Design review of a minibinder against a HicB family antitoxin

The target was a type II toxin-antitoxin system HicB family antitoxin from Eubacteriales Family XIII. Incertae Sedis.

Target sequence: MKYVYPAVLKKDDDGYFISFPDLQNCFTEGEDLSDAIAMAEDVLCLTLYNMEITGESIPEPSDIKEIQPKENETITLICCDTMEYRTYYNSKAVKKTVSIPEWMNEEATAKGINFSALLQESIAEKLGYKVSDNKK

Starting binder sequence: SEEEDAGLSPEERRERRIERRREAFELYLEILPSVTPEEATLLAFLAQIPDATDARLREFAEDQGFSEAALEKALRLRREVEEKVARL

The predicted pose of the binder on its target:
Amino acid sequence: MKYVYPAVLKKDDDGYFISFPDLQNCFTEGEDLSDAIAMAEDVLCLTLYNMEITGESIPEPSDIKEIQPKENETITLICCDTMEYRTYYNSKAVKKTVSIPEWMNEEATAKGINFSALLQESIAEKLGYKVSDNKK
Amino acid sequence: SEEEDAGLSPEERRERRIERRREAFELYLEILPSVTPEEATLLAFLAQIPDATDARLREFAEDQGFSEAALEKALRLRREVEEKVARL
């Protein structure tokens, strides 16, 4: 799902601390402004995806005009799409029975090919997801 | 490690921090149901900013007005998680 939430960027000596007024326990740091925005997008996505899969109620975003920044703070909008987090949180594997030519099975097995990993990579590419390391 | 980050572009270092966050989040997620709200906020800080020092966590806890007991618990749990990760 796609979301937009206001974030508070607090400048300090070493960069930025970012928090989300509407989301408890959603915060990050960035080395500079561009890094802070990228890290904020990632942590927002992580937090909201976890709420989606746990069935937790997702708070409505505040109107940016209702947030009162302090002198060292800037308010901005952060967007995310939670679809990119599916591979990390939906860890339940399902079994699929497939048939391949005997010669293909023999040569692939001899080379130690991981059929499950290869299939997952190929499916992810066809679905338009980035290919990532097979983690969990 | 910090040495593994040497020579990486800013974008590559950011991607490494994102990967560490995702790994840390999964490790800390297992503990969150068994802790108090203050402890949960401190663990969320560590999960989302895994490179933060213990001093940075203390500063955050003091800014939030959290008890010394909650901070000590979060630091102990951090060490336990780090020991678990260190086993291959």

The structures and binding outcomes below are computed predictions, with no measurements behind them.

The first step was R56E, in the binder's third helix, and its predicted binding outcome against the starting design was a large loss. R56 had formed a salt bridge with target E29, on a strand. With glutamate there, no reliable bound arrangement emerged, probably because an attracting pair of charges had become a repelling one.

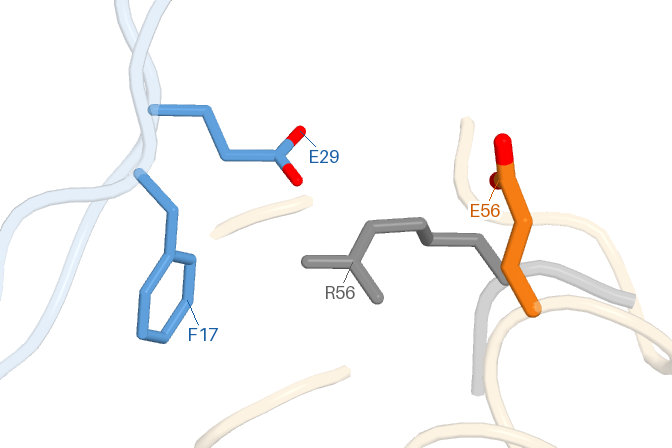
R56E laid onto the earlier design's pose near target F17 and E29, with the old side chain gray, the new one orange and target residues blue. In every panel, a dashed line is a polar contact in that particular model; some don't hold up in repeat predictions, and the text doesn't count them.

Scoring the next edit, A40M in the second helix, suggested much poorer binding. Alanine and methionine both only grazed target N25. Binder T41 stopped packing against N25, while binder Q48 gained a hydrogen bond to the backbone of target F27. These small shifts did not explain so large a drop.

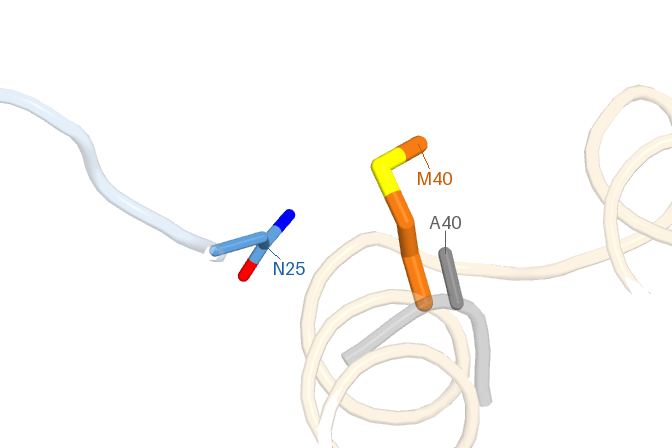
A40M beside target N25.

Under I18V, in the first helix, predicted binding was essentially unaffected. Valine lay against target M39 and D42 just as isoleucine had, so the extra carbon seemed dispensable here. The starting sequence remained the best design so far.

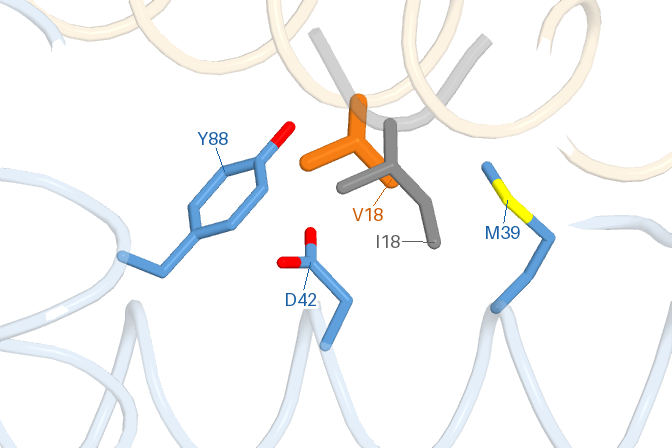
I18V with target M39, D42 and Y88.

The I49V variant was expected to bind far more weakly than the best design so far. This residue, in the loop after the second helix, rested on target T28 and E29 before and after the edit. Valine may have filled the space less snugly, but the contacts gave no clear reason why a substitution harmless at position 18 was so costly here.

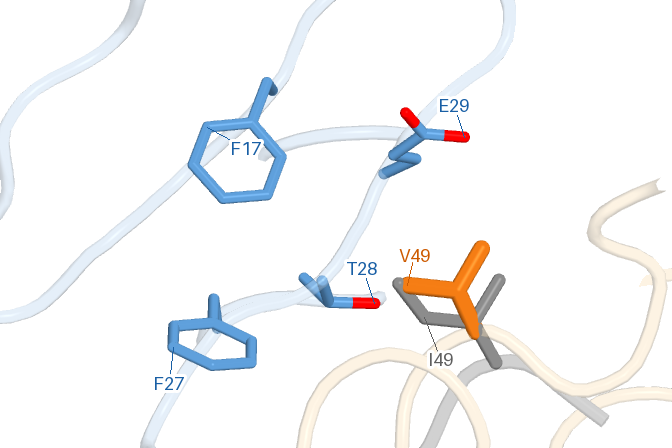
I49V with target F17, F27, T28 and E29.

With A44L installed in the second helix, the binder was predicted to be superior. Both residues packed against N25, in a target loop, and the longer nonpolar leucine plausibly covered more of that surface. A44L was carried forward.

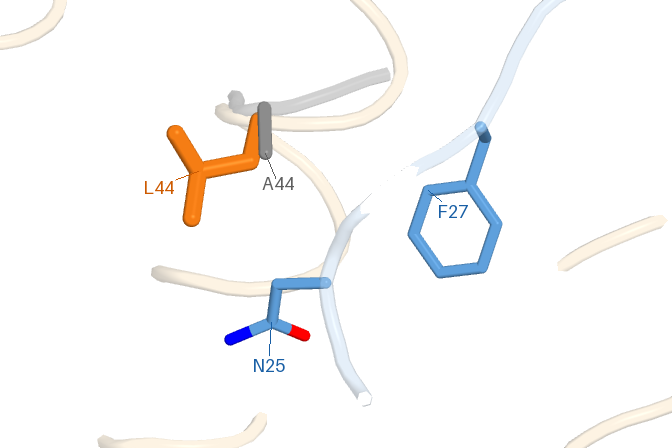
A44L with target N25 and F27.

For R22F+L44K+F45Y+Q48P, the computed outcome relative to the best design so far was a large loss. Binder F22 still touched target Y85, but lacked arginine's hydrogen bond to it and salt bridge to target D42. Binder K44 only brushed target N25, Y45 left the target's F17 and F27 rings, and P48 gave up hydrogen bonds to target N25 and T47. The whole binder shifted. Proline may also have strained the second helix, though no single edit could be blamed.

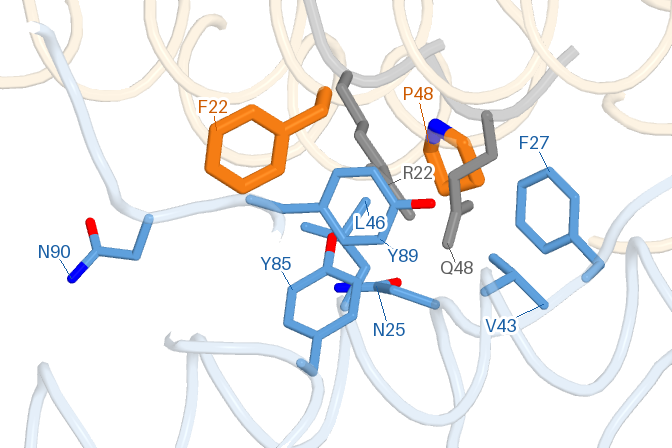
R22F and Q48P with target N25, F27, V43, L46, Y85, Y89 and N90.

Scoring E26Q, in the first helix, suggested about the same binding. Glutamate had only skimmed target Y89, and glutamine made no lasting contact, so the charge at this peripheral position appeared to matter little. The edit was not kept.

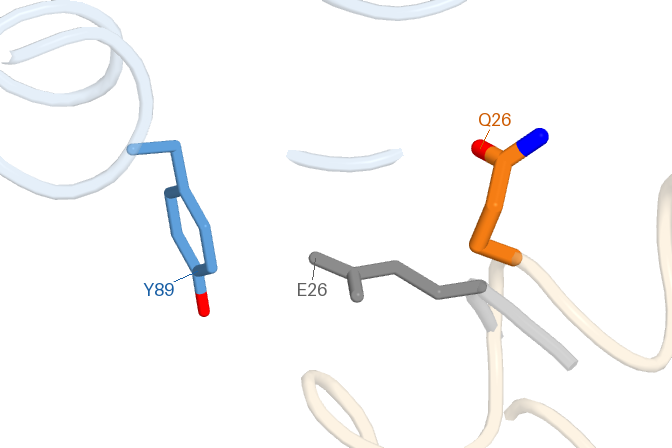
E26Q near target Y89.

Under I18K+R22A+E26Y+T41V, predicted binding was far worse. Binder K18 kept its predecessor's contacts and Y26 reached target N50 and I53, but A22 could not bond to target D42 or Y85, and V41 lacked the hydroxyl that had bonded to target N25. Binder F45 and F60 also came off target F17. The new packing apparently did not repay these losses, whose separate costs were unresolved.

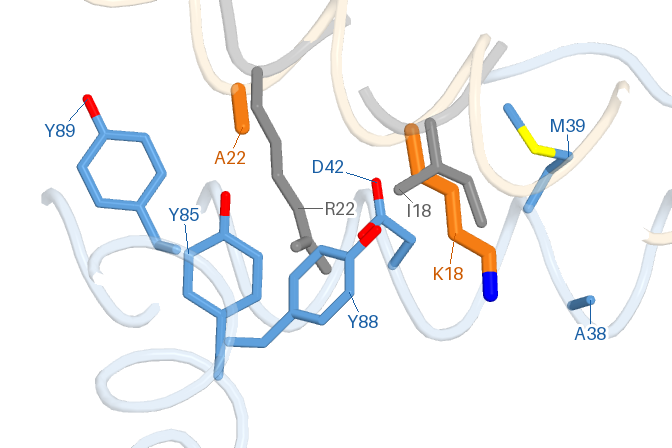
R22A and I18K with target A38, M39, D42, Y85, Y88 and Y89.

The R21M variant was expected to show much weaker binding than the best design so far. From the first helix, R21 had formed a salt bridge with target D42, donated hydrogen bonds to target T28 and the M39 backbone, and lain along target V43 and L46. Methionine only packed against D42 and L46. It mimicked arginine's nonpolar stem but lacked the charged tip that tied a target strand and helix to the binder, which likely explained the drop.

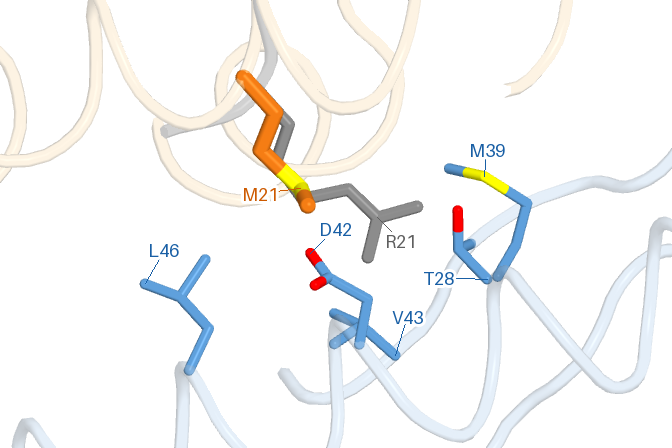
R21M with target T28, M39, D42, V43 and L46.

With E26M installed, the binder was predicted to be inferior. Methionine made new nonpolar contact with target Y49 and Y89, yet binder F45 and F60 both left target F17, and binder T41 left target F27. Since glutamine had been tolerated, losing the charge was an unlikely cause. Gripping this edge may instead have drawn the binder away from the aromatic patch.

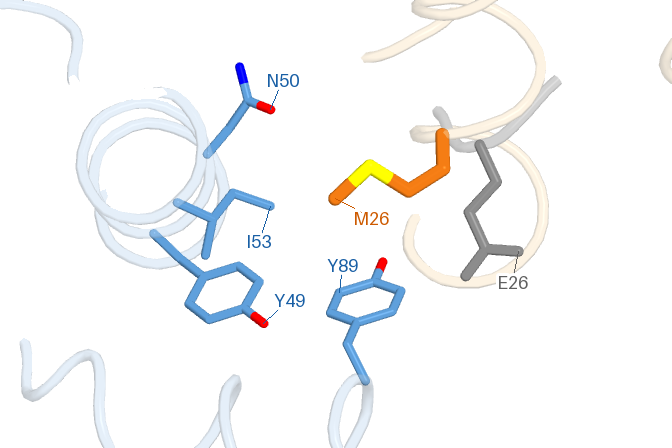
E26M with target Y49, N50, I53 and Y89.

The predicted outcome for E19R, in the first helix, was a gain over the best design so far. Glutamate had no stable contact, and arginine only brushed target Y88. A salt bridge from binder R13 to target E31 reappeared, but it had also done so under E26Q without benefit. The contacts thus left the gain unexplained, although added positive charge may have suited this acidic face of the target. E19R was carried forward alongside A44L.

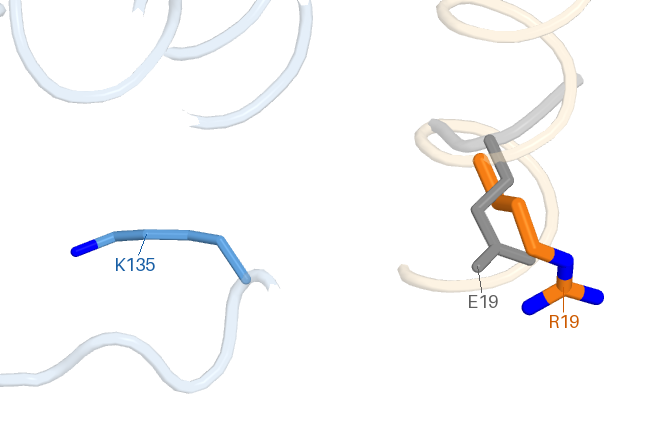
E19R with target K135.

Scoring R21Q suggested far poorer binding, and the variant could not be placed on the target with confidence. Glutamine can donate hydrogen bonds, but it is shorter than arginine and neutral. It presumably could neither pair charges with target D42 nor span the gap between target T28 and M39.

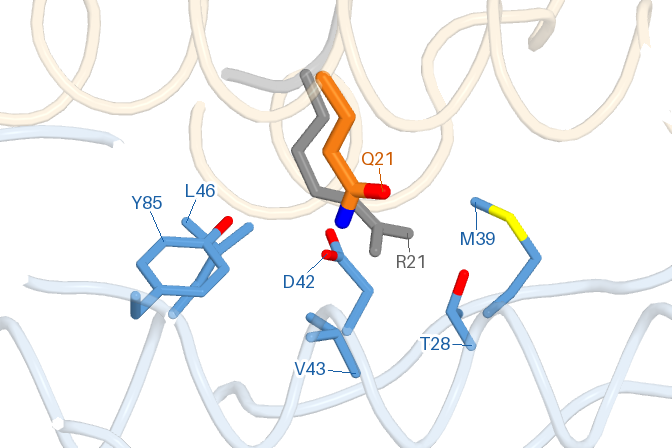
R21Q with target T28, M39, D42, V43, L46 and Y85.

Under R21M, now tried with E19R present, predicted binding was again far worse. Methionine once more packed on target D42 and L46 without any of arginine's polar bonds. Binder Q48 picked up hydrogen bonds to target T28 and T47, but neither these nor the nearby binder R19 appeared to replace R21.

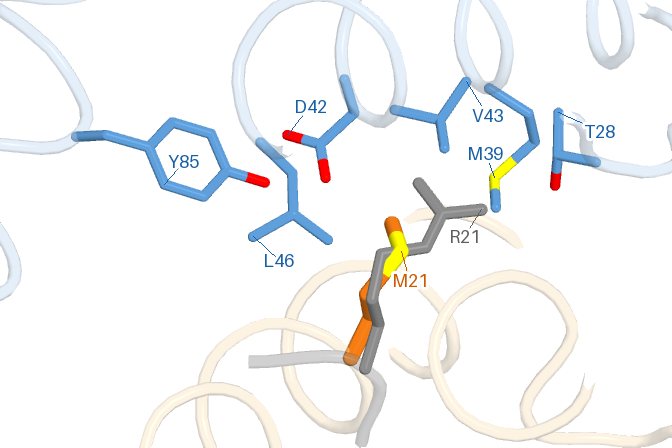
R21M with target T28, M39, D42, V43, L46 and Y85.

The A24K+F25R+L44R+R56E variant was expected to bind much more weakly than the best design so far. No dependable model of the complex was found. Binder A24 had made no steady contact, but F25 had packed on target L46 and N50, and L44 on target N25, so two nonpolar contacts were handed to charged residues. R56E had been heavily penalized alone, leaving the effects of the other edits unknown.

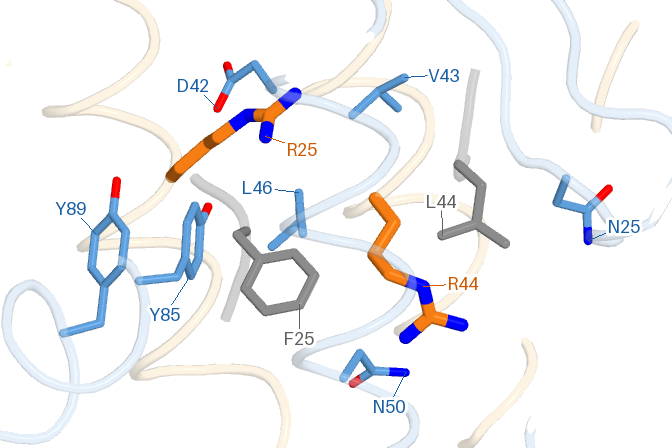
F25R and L44R with target N25, D42, V43, L46, N50, Y85 and Y89.

With R14H installed in the first helix, the binder was predicted to be far inferior, and its placement was uncertain. R14 had paired with target D35 while lying across target A38 and M39. Histidine, shorter and mostly uncharged at neutral pH, probably could not do both jobs.

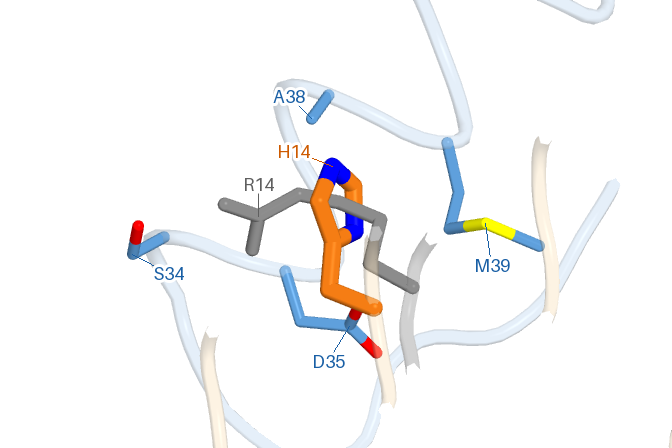
R14H with target S34, D35, A38 and M39.

For R22K+L29M+I49M+R56K, the computed binding outcome was a large loss against the best design so far. Binder K56 preserved the salt bridge to target E29, M49 spread onto target F17 and F27, and M29 only grazed target N50. Binder K22, however, lost the D42 salt bridge and the Y85 hydrogen bond on the target, and binder T41 let go of target N25. Keeping the same charges did not keep the same bonds, though the cost could not be assigned to one edit.

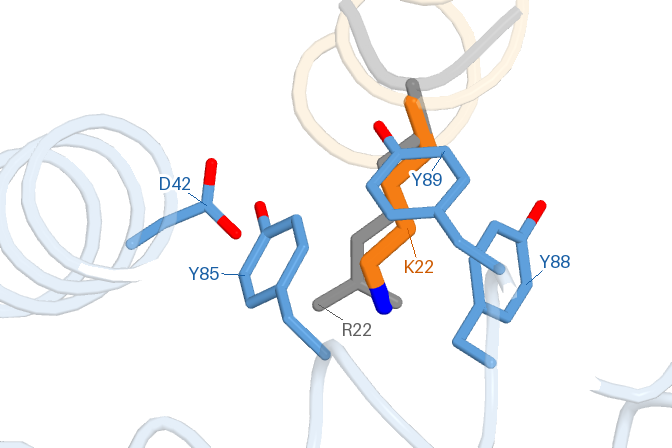
R22K with target D42, Y85, Y88 and Y89.

Scoring L44V suggested much poorer binding. Valine still touched target N25, but binder T41 lost both its hydrogen bond and its packing there, and binder F60 left target F27. Valine is shorter than leucine and branches next to the backbone, which helices tolerate less well, so it may have unsettled this part of the interface.

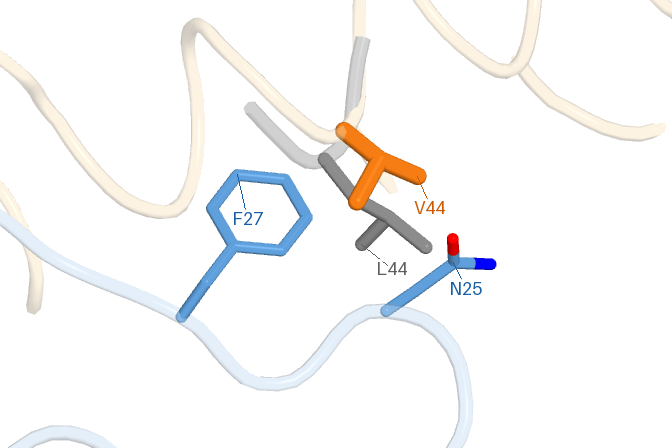
L44V with target N25 and F27.

Under R19N+Q48F+I49K+R56E, predicted binding was far worse, with no trustworthy bound structure. The edits undid the favorable arginine at binder position 19, removed the Q48 side chain that bonded to the target N25 backbone, and put a charge where I49 had packed on target T28 and E29. R56E was also present and could have sufficed for the loss.

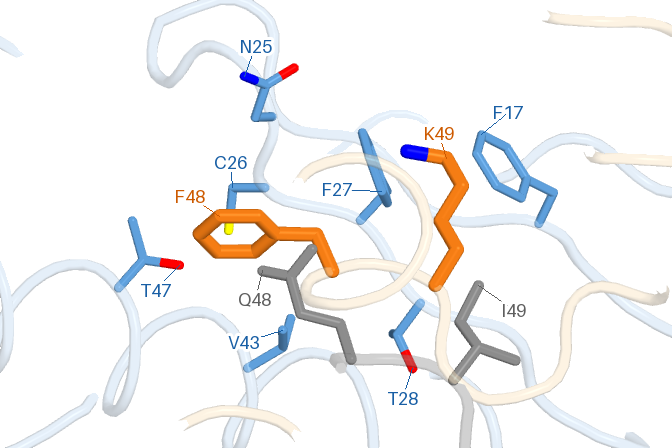
Q48F and I49K laid onto the earlier design's pose, with target F17, N25, C26, F27, T28, V43 and T47.

The I31L+L44M+Q48G+E59R variant was expected to bind more strongly than the best design so far. Binder M44 kept the packing on target N25. Binder G48 gave up glutamine's contacts with target N25 and V43, and bonded through its own backbone to target T28. Glycine may have allowed a closer approach, since binder I49 now reached target F17 and binder F25 reached target T47, although some packing by binder T41 and F45 was lost. Binder positions 31 and 59 made no steady contact before or after. All four edits were kept, and none could be credited alone.

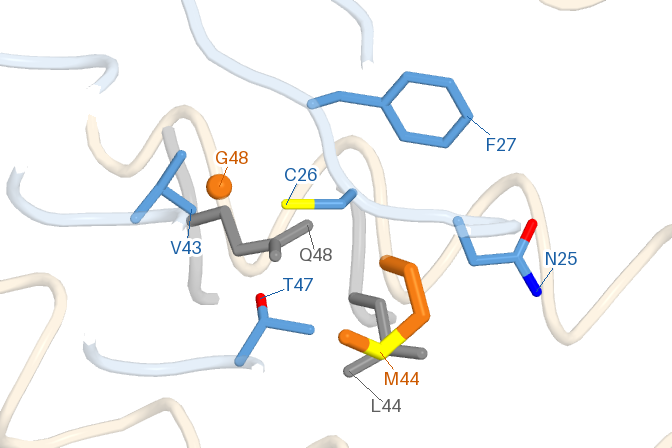
Q48G and L44M with target N25, C26, F27, V43 and T47.

That variant was the best design overall, differing from the start by E19R+I31L+A44M+Q48G+E59R. It was predicted to bind far better than the start, through a confidently modelled interface.

Final binder sequence: SEEEDAGLSPEERRERRIRRRREAFELYLELLPSVTPEEATLLMFLAGIPDATDARLRRFAEDQGFSEAALEKALRLRREVEEKVARL

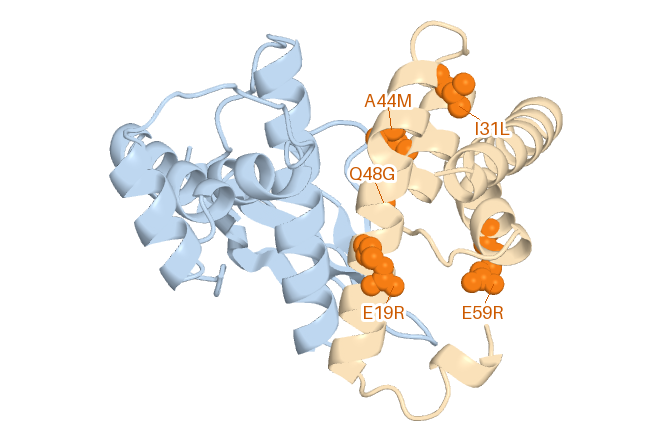
The final complex, with the target pale blue, the binder pale orange and the side chains that differ from the start shown as orange spheres.

Overall, the predictions favored a binder that met the target's acidic residues with arginines. Single edits supported binder R21 at target D42, R14 at D35 and R56 at E29. Binder R13, R17 and R22 added salt bridges to target E31, D35 and D42, respectively, but were never tested alone. Arginine was also preferred to glutamate at peripheral binder position 19.

Around those charges, the favored binder placed F25 on target L46, F45 and F60 on the F17 and F27 patch, and I49 on the T28 and E29 strand. Target N25 was best served by a hydrogen bond from binder T41 and a long nonpolar residue, leucine or methionine, at binder position 44. Binder position 18 accepted isoleucine or valine, and glycine suited position 48 in the one combination tried. The predictions argued against an acid facing target E29, shorter or neutral substitutes for binder R14 and R21, valine at binder positions 44 and 49, and methionine at 26 and 40.